# Shaping a minibinder against a Pseudomonas Cro/CI family regulator

The binder covered a mostly helical surface of a Cro/CI family transcriptional regulator from Pseudomonas, where hydrophobic side chains lay among small polar and charged ones.

Target sequence: MNLRLAIGAVLRTLRSKEKRTRESLAEASSHTYLARLEHGKSGITVEKLELISETFGISPLTFLTLALATSKGETIDSLLRQTRTELDEFEADGGLDTITNQVKDGKLVTRLPGRQIDSQRLENVLKCKAQGMTQKMTAESLGISKQTVNKLWTRGKE

Starting minibinder, 64 residues: SNLSPEEVRRLRRKLREAQAEYARALRAYEEGKARGISERGRKLGEWGLESIAKEMAEIRRALA

The two are predicted to dock like this:
């Protein structure tokens, strides 16, 4: 099932389970967008998803989990376990601090231009090359892509 | 244009239907504002009007 159809199905279900006269959903002005979204006549942004989820008293994570479970035919538990694992790995790699460091004074920081190369990574690739390893073996040994190895392989001295 | 007469008639019908939907949605939106709708209701109403207006613009471009 495609994701747009799954979002529509989730939204229809949420609208039908709600008690018949909730003021925030009973407002005539709100019906138009929700009906159009349900029938695939309108797109949804993350900001709109947040407001709609809040309207139904659930988090946008809950809404999206329901939509993805429906779309992929996966259990909710399976999705949440995979998500927890991915988040744990992201945190263990220092990813939250990295995200925070992208923003200064309410703006994304300017990235340095160019092709700066991790000097430790370059040194490790050149060591493998000097040992007579292939680029494929080097990529597997160092846990980096073959494209990265190839790029670094050509920059080093024999 | 590259449209057949049948396609032109179909698009003009869809445009009329979208215009009627917009008129109803605008009336509901303005009546709700007069009664003091919530900020959530206001945003949803605006997004509904935007959705219809976007569809009308797409139809008008196709007919141009």
């Amino acid at each position: 099932m495609n994701l747009r159809l799954a979002i529509g199905a989730v939204l229809r279900t949420l609208r039908s389970k709600e008690k018949r006269t909730r003021e925030s959903l009973a407002e005539a002005s709100s019906h138009t967008y929700l009906a159009r979204l349900e029938h695939g006549k309108s797109g949804i942004t993350v900001e709109k998803l947040e407001l709609i989820s809040e309207t139904f008293g659930i988090s946008p994570l809950t809404f999206l989990t329901l939509a993805l479970a429906t779309s992929k035919g996966e259990t909710i538990d399976s999705l949440l376990r995979q998500t927890r694992t991915e988040l744990d790995e992201f945190e263990a790699d220092g990813g939250l601090d990295t995200i925070t460091n992208q923003v200064k004074d309410g703006k994304l920081v300017t990235r340095l231009p160019g092709r700066q190369i991790d000097s430790q990574r370059l040194e490790n690739v050149l060591k493998c090359k000097a040992q007579g390893m292939t680029q494929k073996m080097t990529a597997e040994s160092l846990g980096i892509s073959k494209q990265t190895v190839n790029k670094l392989w050509t920059r080093g001295k024999e | 244009s590259n449209l057949s007469p049948e396609e032109v008639r179909r698009l003009r019908r869809k445009l009329r239907e979208a215009q009627a939907e917009y008129a109803r949605a605008l009336r509901a939106y303005e009546e709700g504002k007069a009664r003091g709708i919530s900020e959530r209701g206001r945003k949803l109403g605006e997004w509904g009007l935007e959705s219809i207006a976007k569809e009308m613009a797409e139809i008008r471009r196709a007919l141009a």

Initially, the binder's first helix lay against target A28, S29 and T32, while its second covered target Y33, K48, L51 and T55. Both reached target R36. Every structure and effect on binding described here came from calculation rather than experiment. Each variant was built on, and compared with, the best design so far, called the reference.

## 1. A28T + R40Q

Computed binding stayed about level, and the starting design remained the reference. In the first helix, T28 reached target S29 as well as A28. In the second, Q40 still touched target L51 but exchanged the arginine's hydrogen bond to target T55 for one to S24. Gains and losses may have cancelled.

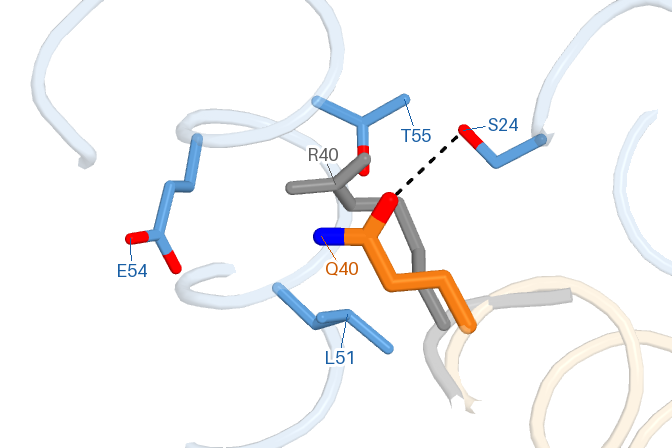
R40Q is shown near target S24, L51, E54 and T55, with the old side chain gray, the new one orange and target residues blue. Only one of the repeated predictions is pictured each time, with dashes for its possible hydrogen bonds; the text goes by what most predictions agree on, which may be fewer bonds.

## 2. I52L + E55R

The calculation strongly disfavored this pair. In the reference's second helix, I52 rested against target T32 and R36, and E55 formed a salt bridge with that arginine. The variant could not be placed reliably. Charge repulsion was a plausible cause, although the altered branching at position 52 may have contributed.

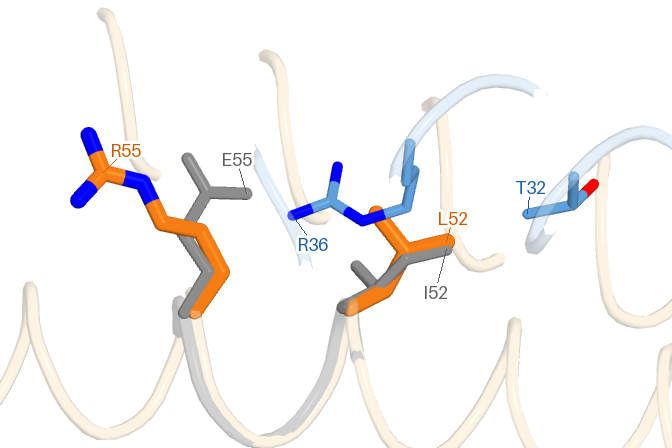
I52L and E55R are shown with target T32 and R36.

## 3. E21K + A25V + R40F + I52T

The modelled interaction became much weaker, and no dependable binding arrangement emerged. E21K reversed another charge paired with target R36, A25V and I52T altered side chains touching target T32, and R40F removed the group that hydrogen-bonded to target T55. Their effects could not be separated.

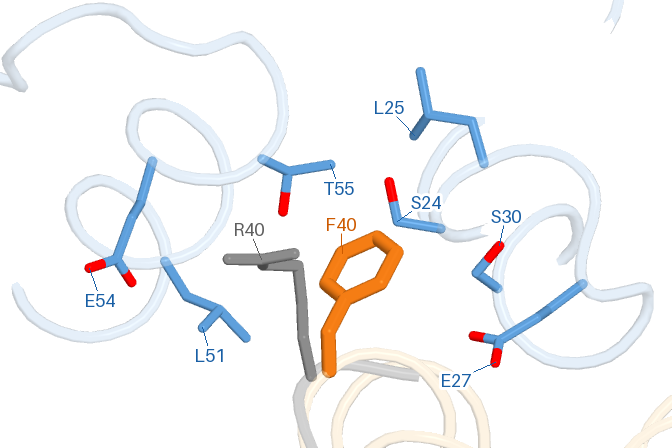
R40F is overlaid on the reference pose near target S24, L51 and T55.

## 4. A28L + R40I

Computed binding went up, and this variant became the reference. Binder L28 lay against target S29, where alanine had touched target A28. Binder I40 kept contact with target L51 but gave up the hydrogen bond to T55. Aliphatic side chains may have buried these surfaces better, though neither mutation was tested alone.

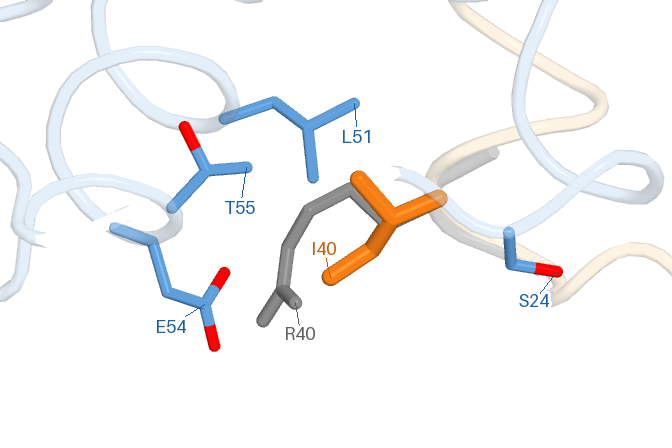
R40I is shown with target S24, L51, E54 and T55.

## 5. L28F + L44F

This pair weakened the modelled interaction. Binder F28 touched target A28 instead of S29. In the second helix, F44 added target L34 and L51 to the leucine's contacts with target S30 and I52. The broader contact did not explain the decline; perhaps rigid rings fitted less comfortably than leucines.

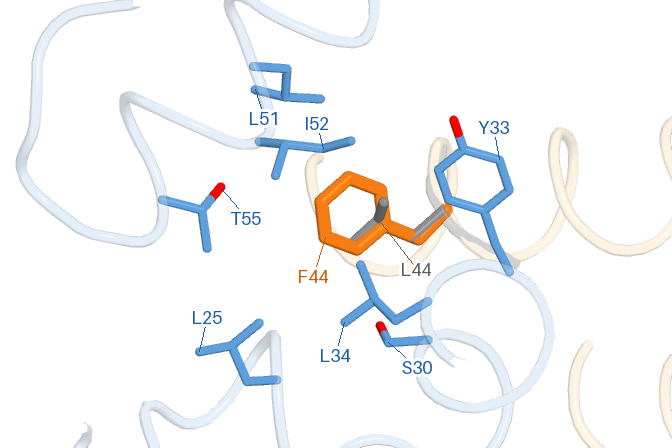
L44F is shown among target S30, L34, L51 and I52.

## 6. R24S + A25L + K43L

The calculation favored this variant, and all three mutations were carried forward. Binder L25 reached target S29 while keeping the alanine's contact with T32. Binder L43 lay against target L51 as lysine had, but without bringing a charge to that hydrophobic surface, and binder W47 gained contact with target I52. Position 24 made no lasting contact either way, so better hydrophobic burial was the likelier explanation.

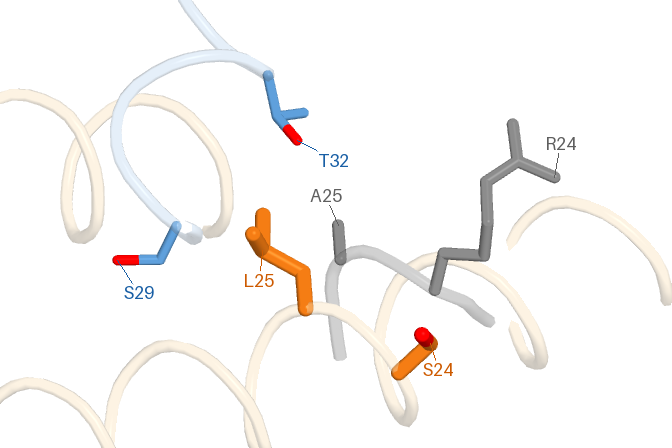
A25L and R24S are shown with target S29 and T32.

## 7. L25H + E55K

Computed binding fell sharply, and the binder's placement became uncertain. Polar histidine replaced the leucine lying on target S29 and T32, while lysine replaced an acidic partner of target R36. As in variant 2, a positive charge facing that arginine was a reasonable suspect.

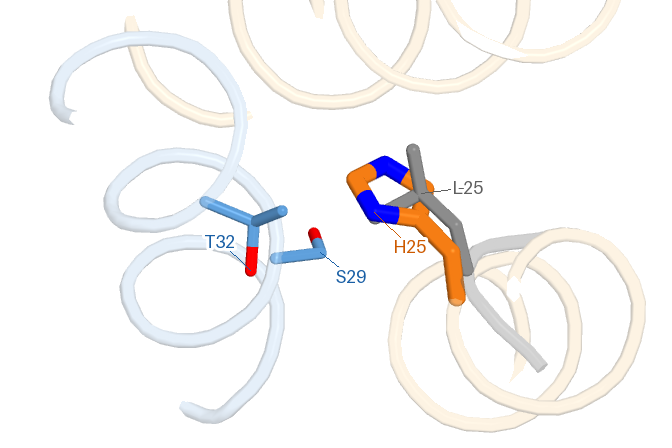
L25H is shown beside target S29 and T32.

## 8. L3A + A34R + G45A + A64S

The modelled interaction grew stronger, making this the new reference. In the second helix, G45 had only grazed target S29 and S30, whereas A45 settled against S29. Alanine adds a methyl group and generally stabilizes helices, so it may have helped, although the other mutations, which made no persistent target contact, could have acted indirectly. Elsewhere, binder E31 and R35 gained contacts with target L25 and R22, respectively, and binder S38 lost its hydrogen bonding to target E27.

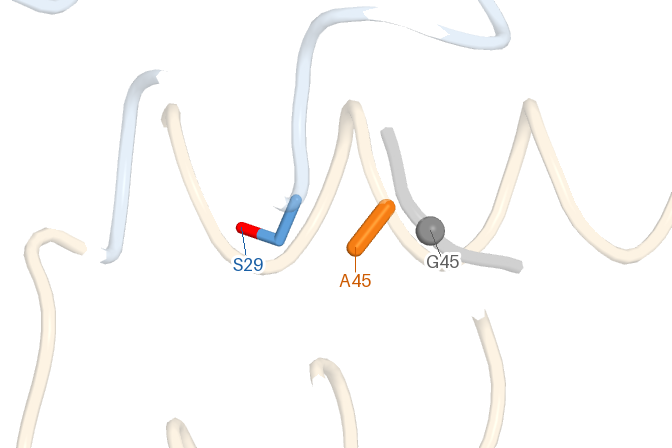
G45A is shown next to target S29.

## 9. E21N + L25T + I40E + E55Y

This combination was heavily disfavored by the calculation and yielded no trustworthy pose. By now, the reference's I40 sat among target L14, R15, E18, I52, T55 and F56, a largely hydrophobic pocket probably ill suited to glutamate. The variant also removed both acidic partners of target R36 and shortened the side chain covering target S29 and T32.

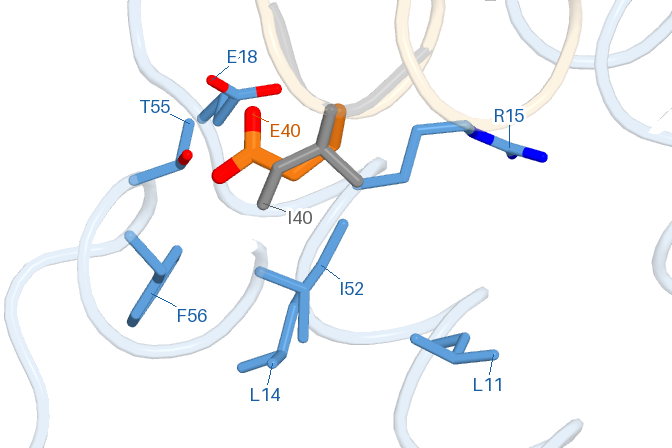
I40E is overlaid on the reference pose among target L14, R15, E18, I52, T55 and F56.

## 10. V8R + R60E

Computed binding was essentially unchanged, so the reference stood. Neither position, one in each binder helix, held a steady contact with the target before or after, which probably explained why the charge changes were tolerated.

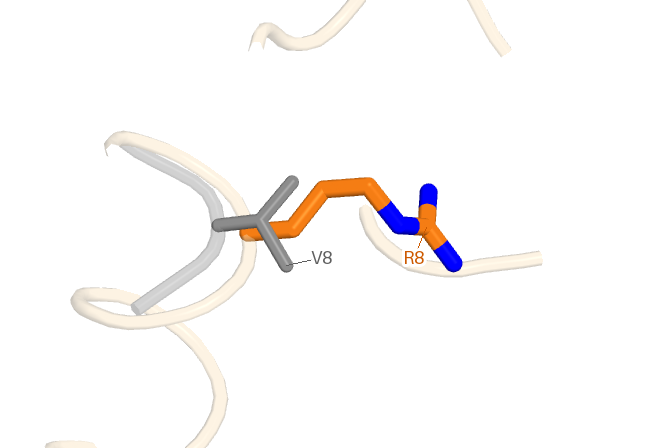
V8R is shown with no target residue close enough to draw.

## 11. V8I + E39D + L43K + W47F

These mutations greatly weakened the modelled interaction and left the pose unresolved. In the reference, binder L43 covered target L51, I52 and T55, W47 lay against target Y33, K48 and I52, and E39 touched target E18 and T55. Adding charge while shrinking the aromatic ring may have spoiled this patch. Binder position 8 had been outside the interface.

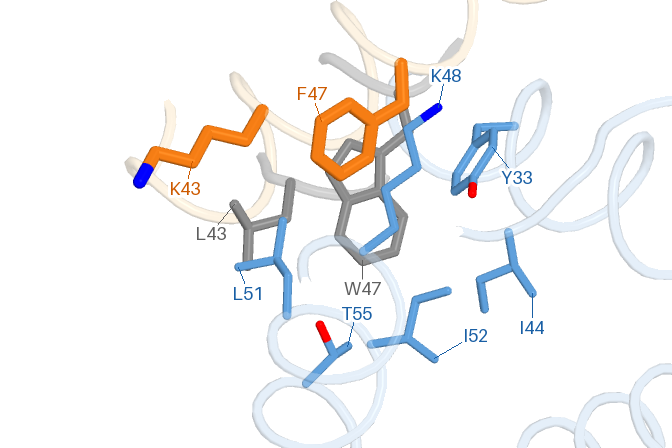
W47F and L43K are shown with target Y33, K48, L51, I52 and T55.

## 12. L25A + L28A

Restoring both starting alanines lowered computed binding. Binder A25 kept target T32 but lost S29, while binder A28 traded packing on target A28 and S29 for a backbone hydrogen bond to S29. The leucines' bulk thus appeared useful, at least as a pair.

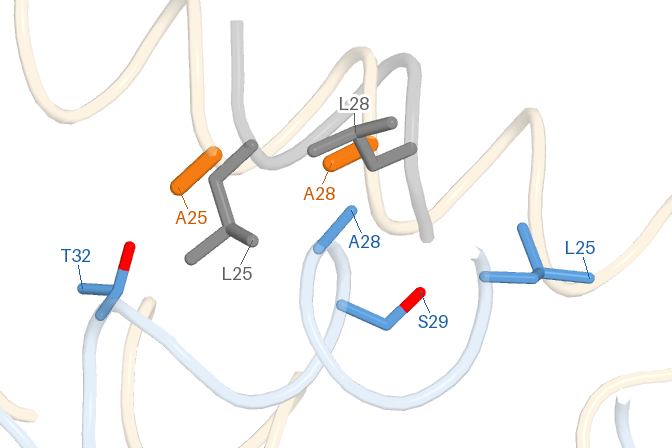
L28A and L25A are shown with target L25, A28, S29 and T32.

## 13. V8R + A18L

The calculation showed no clear preference, and the reference was kept. Binder R8 stayed clear of the target, while L18 brushed target R36 where alanine had made no steady contact. Binder E21 lost its salt bridge to that arginine, suggesting that this bridge was dispensable or its loss was offset.

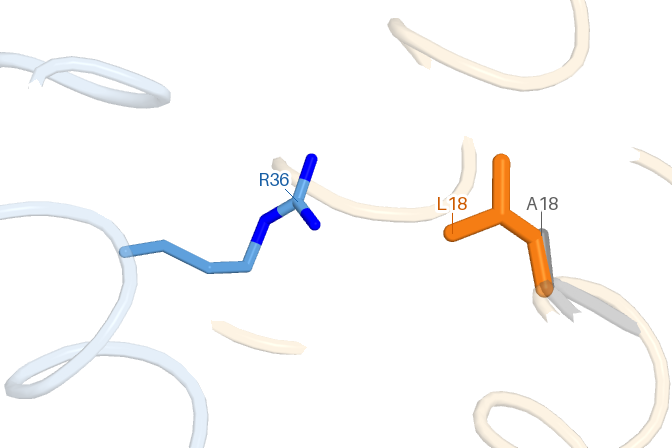
A18L is shown near target R36.

## 14. L28E + L43K

Computed binding went down, and the binder shifted on the target. Binder E28 only skimmed target A28 and S29, where leucine had packed. Binder K43 retained target L51 but lost I52 and T55. Charged side chains seemed poor substitutes for this pair of leucines.

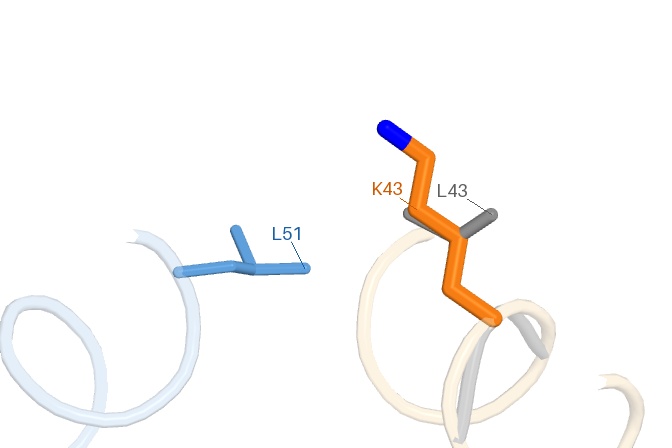
L43K is shown near target L51, with the old binder laid onto the new pose.

## 15. S38E + I40L

The modelled interaction was far weaker. In the binder's loop, E38 formed salt bridges with target R15 and R20, but replaced the serine's hydrogen bond to target E18 with a close approach of like charges. Binder L40 kept target R15, T55 and F56 but lost L14, E18 and I52. Repulsion, a poorer pocket fit or both apparently outweighed the new bridges.

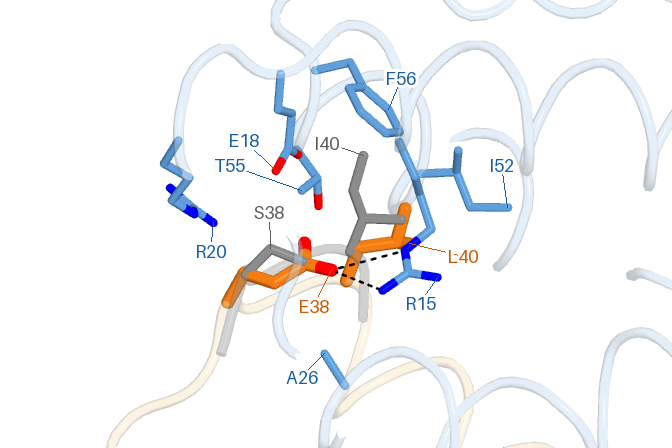
I40L and S38E are shown among target R15, E18, R20, I52, T55 and F56.

## 16. R35K + E55K

Computed binding dropped steeply, with no reliable placement. At the end of the first helix, R35 had touched target R22 and L25, and lysine preserved its charge. E55K reversed the charge facing target R36, making it the likelier cause.

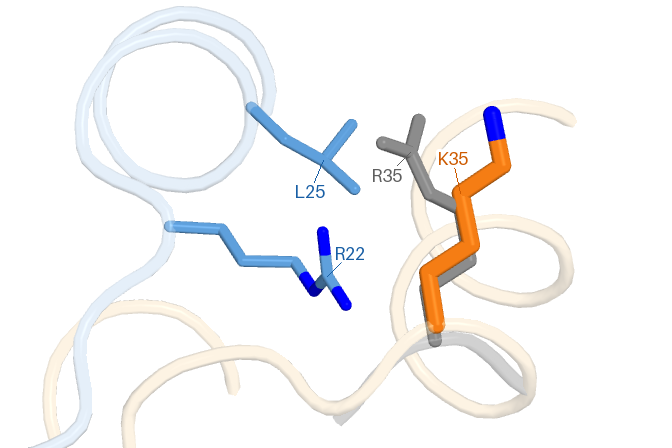
R35K is overlaid on the reference pose beside target R22 and L25.

## What the predictions favored

Variant 8 was the best design overall, with much stronger predicted binding than the start. It carried L3A + R24S + A25L + A28L + A34R + R40I + K43L + G45A + A64S.

Final sequence: SNASPEEVRRLRRKLREAQAEYASLLRLYEEGKRRGISEIGRLLAEWGLESIAKEMAEIRRALS

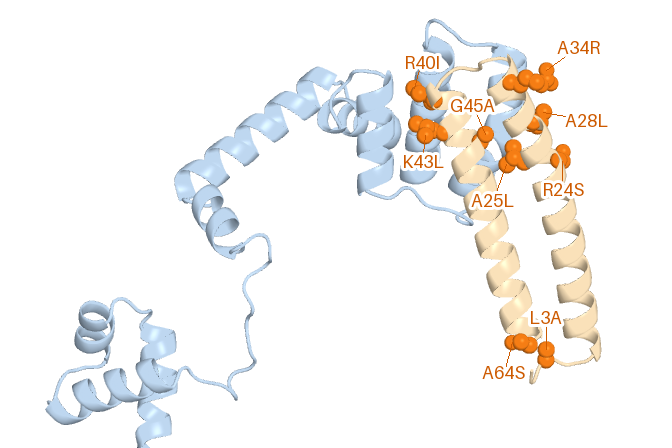
The final complex is shown with the target pale blue, the binder pale orange and side chains that differ from the start as orange spheres.

The predictions favored a hydrophobic face on the binder's second helix: I40 in the pocket by target L14 and F56, L43 and W47 around target I52, and L44 against target L11 and Y33. Leucines at binder positions 25 and 28 and a small alanine at 45 covered the surface around target S29.

Polar contacts bordered this core, with binder S38 hydrogen-bonded to target E18, binder E50 paired with target K48, and binder E21, S51 and E55 engaging target R36. An acid at position 55 looked especially worth keeping: every variant that replaced it lost a reliable pose, although none changed it alone.

The changes to avoid, as inferred from combined mutations, were positive charge facing target R36, charge at binder positions 28, 40 or 43, and an acid beside target E18. Shape also seemed to matter, since the calculation preferred leucines to paired alanines at 25 and 28, and to paired phenylalanines at 28 and 44.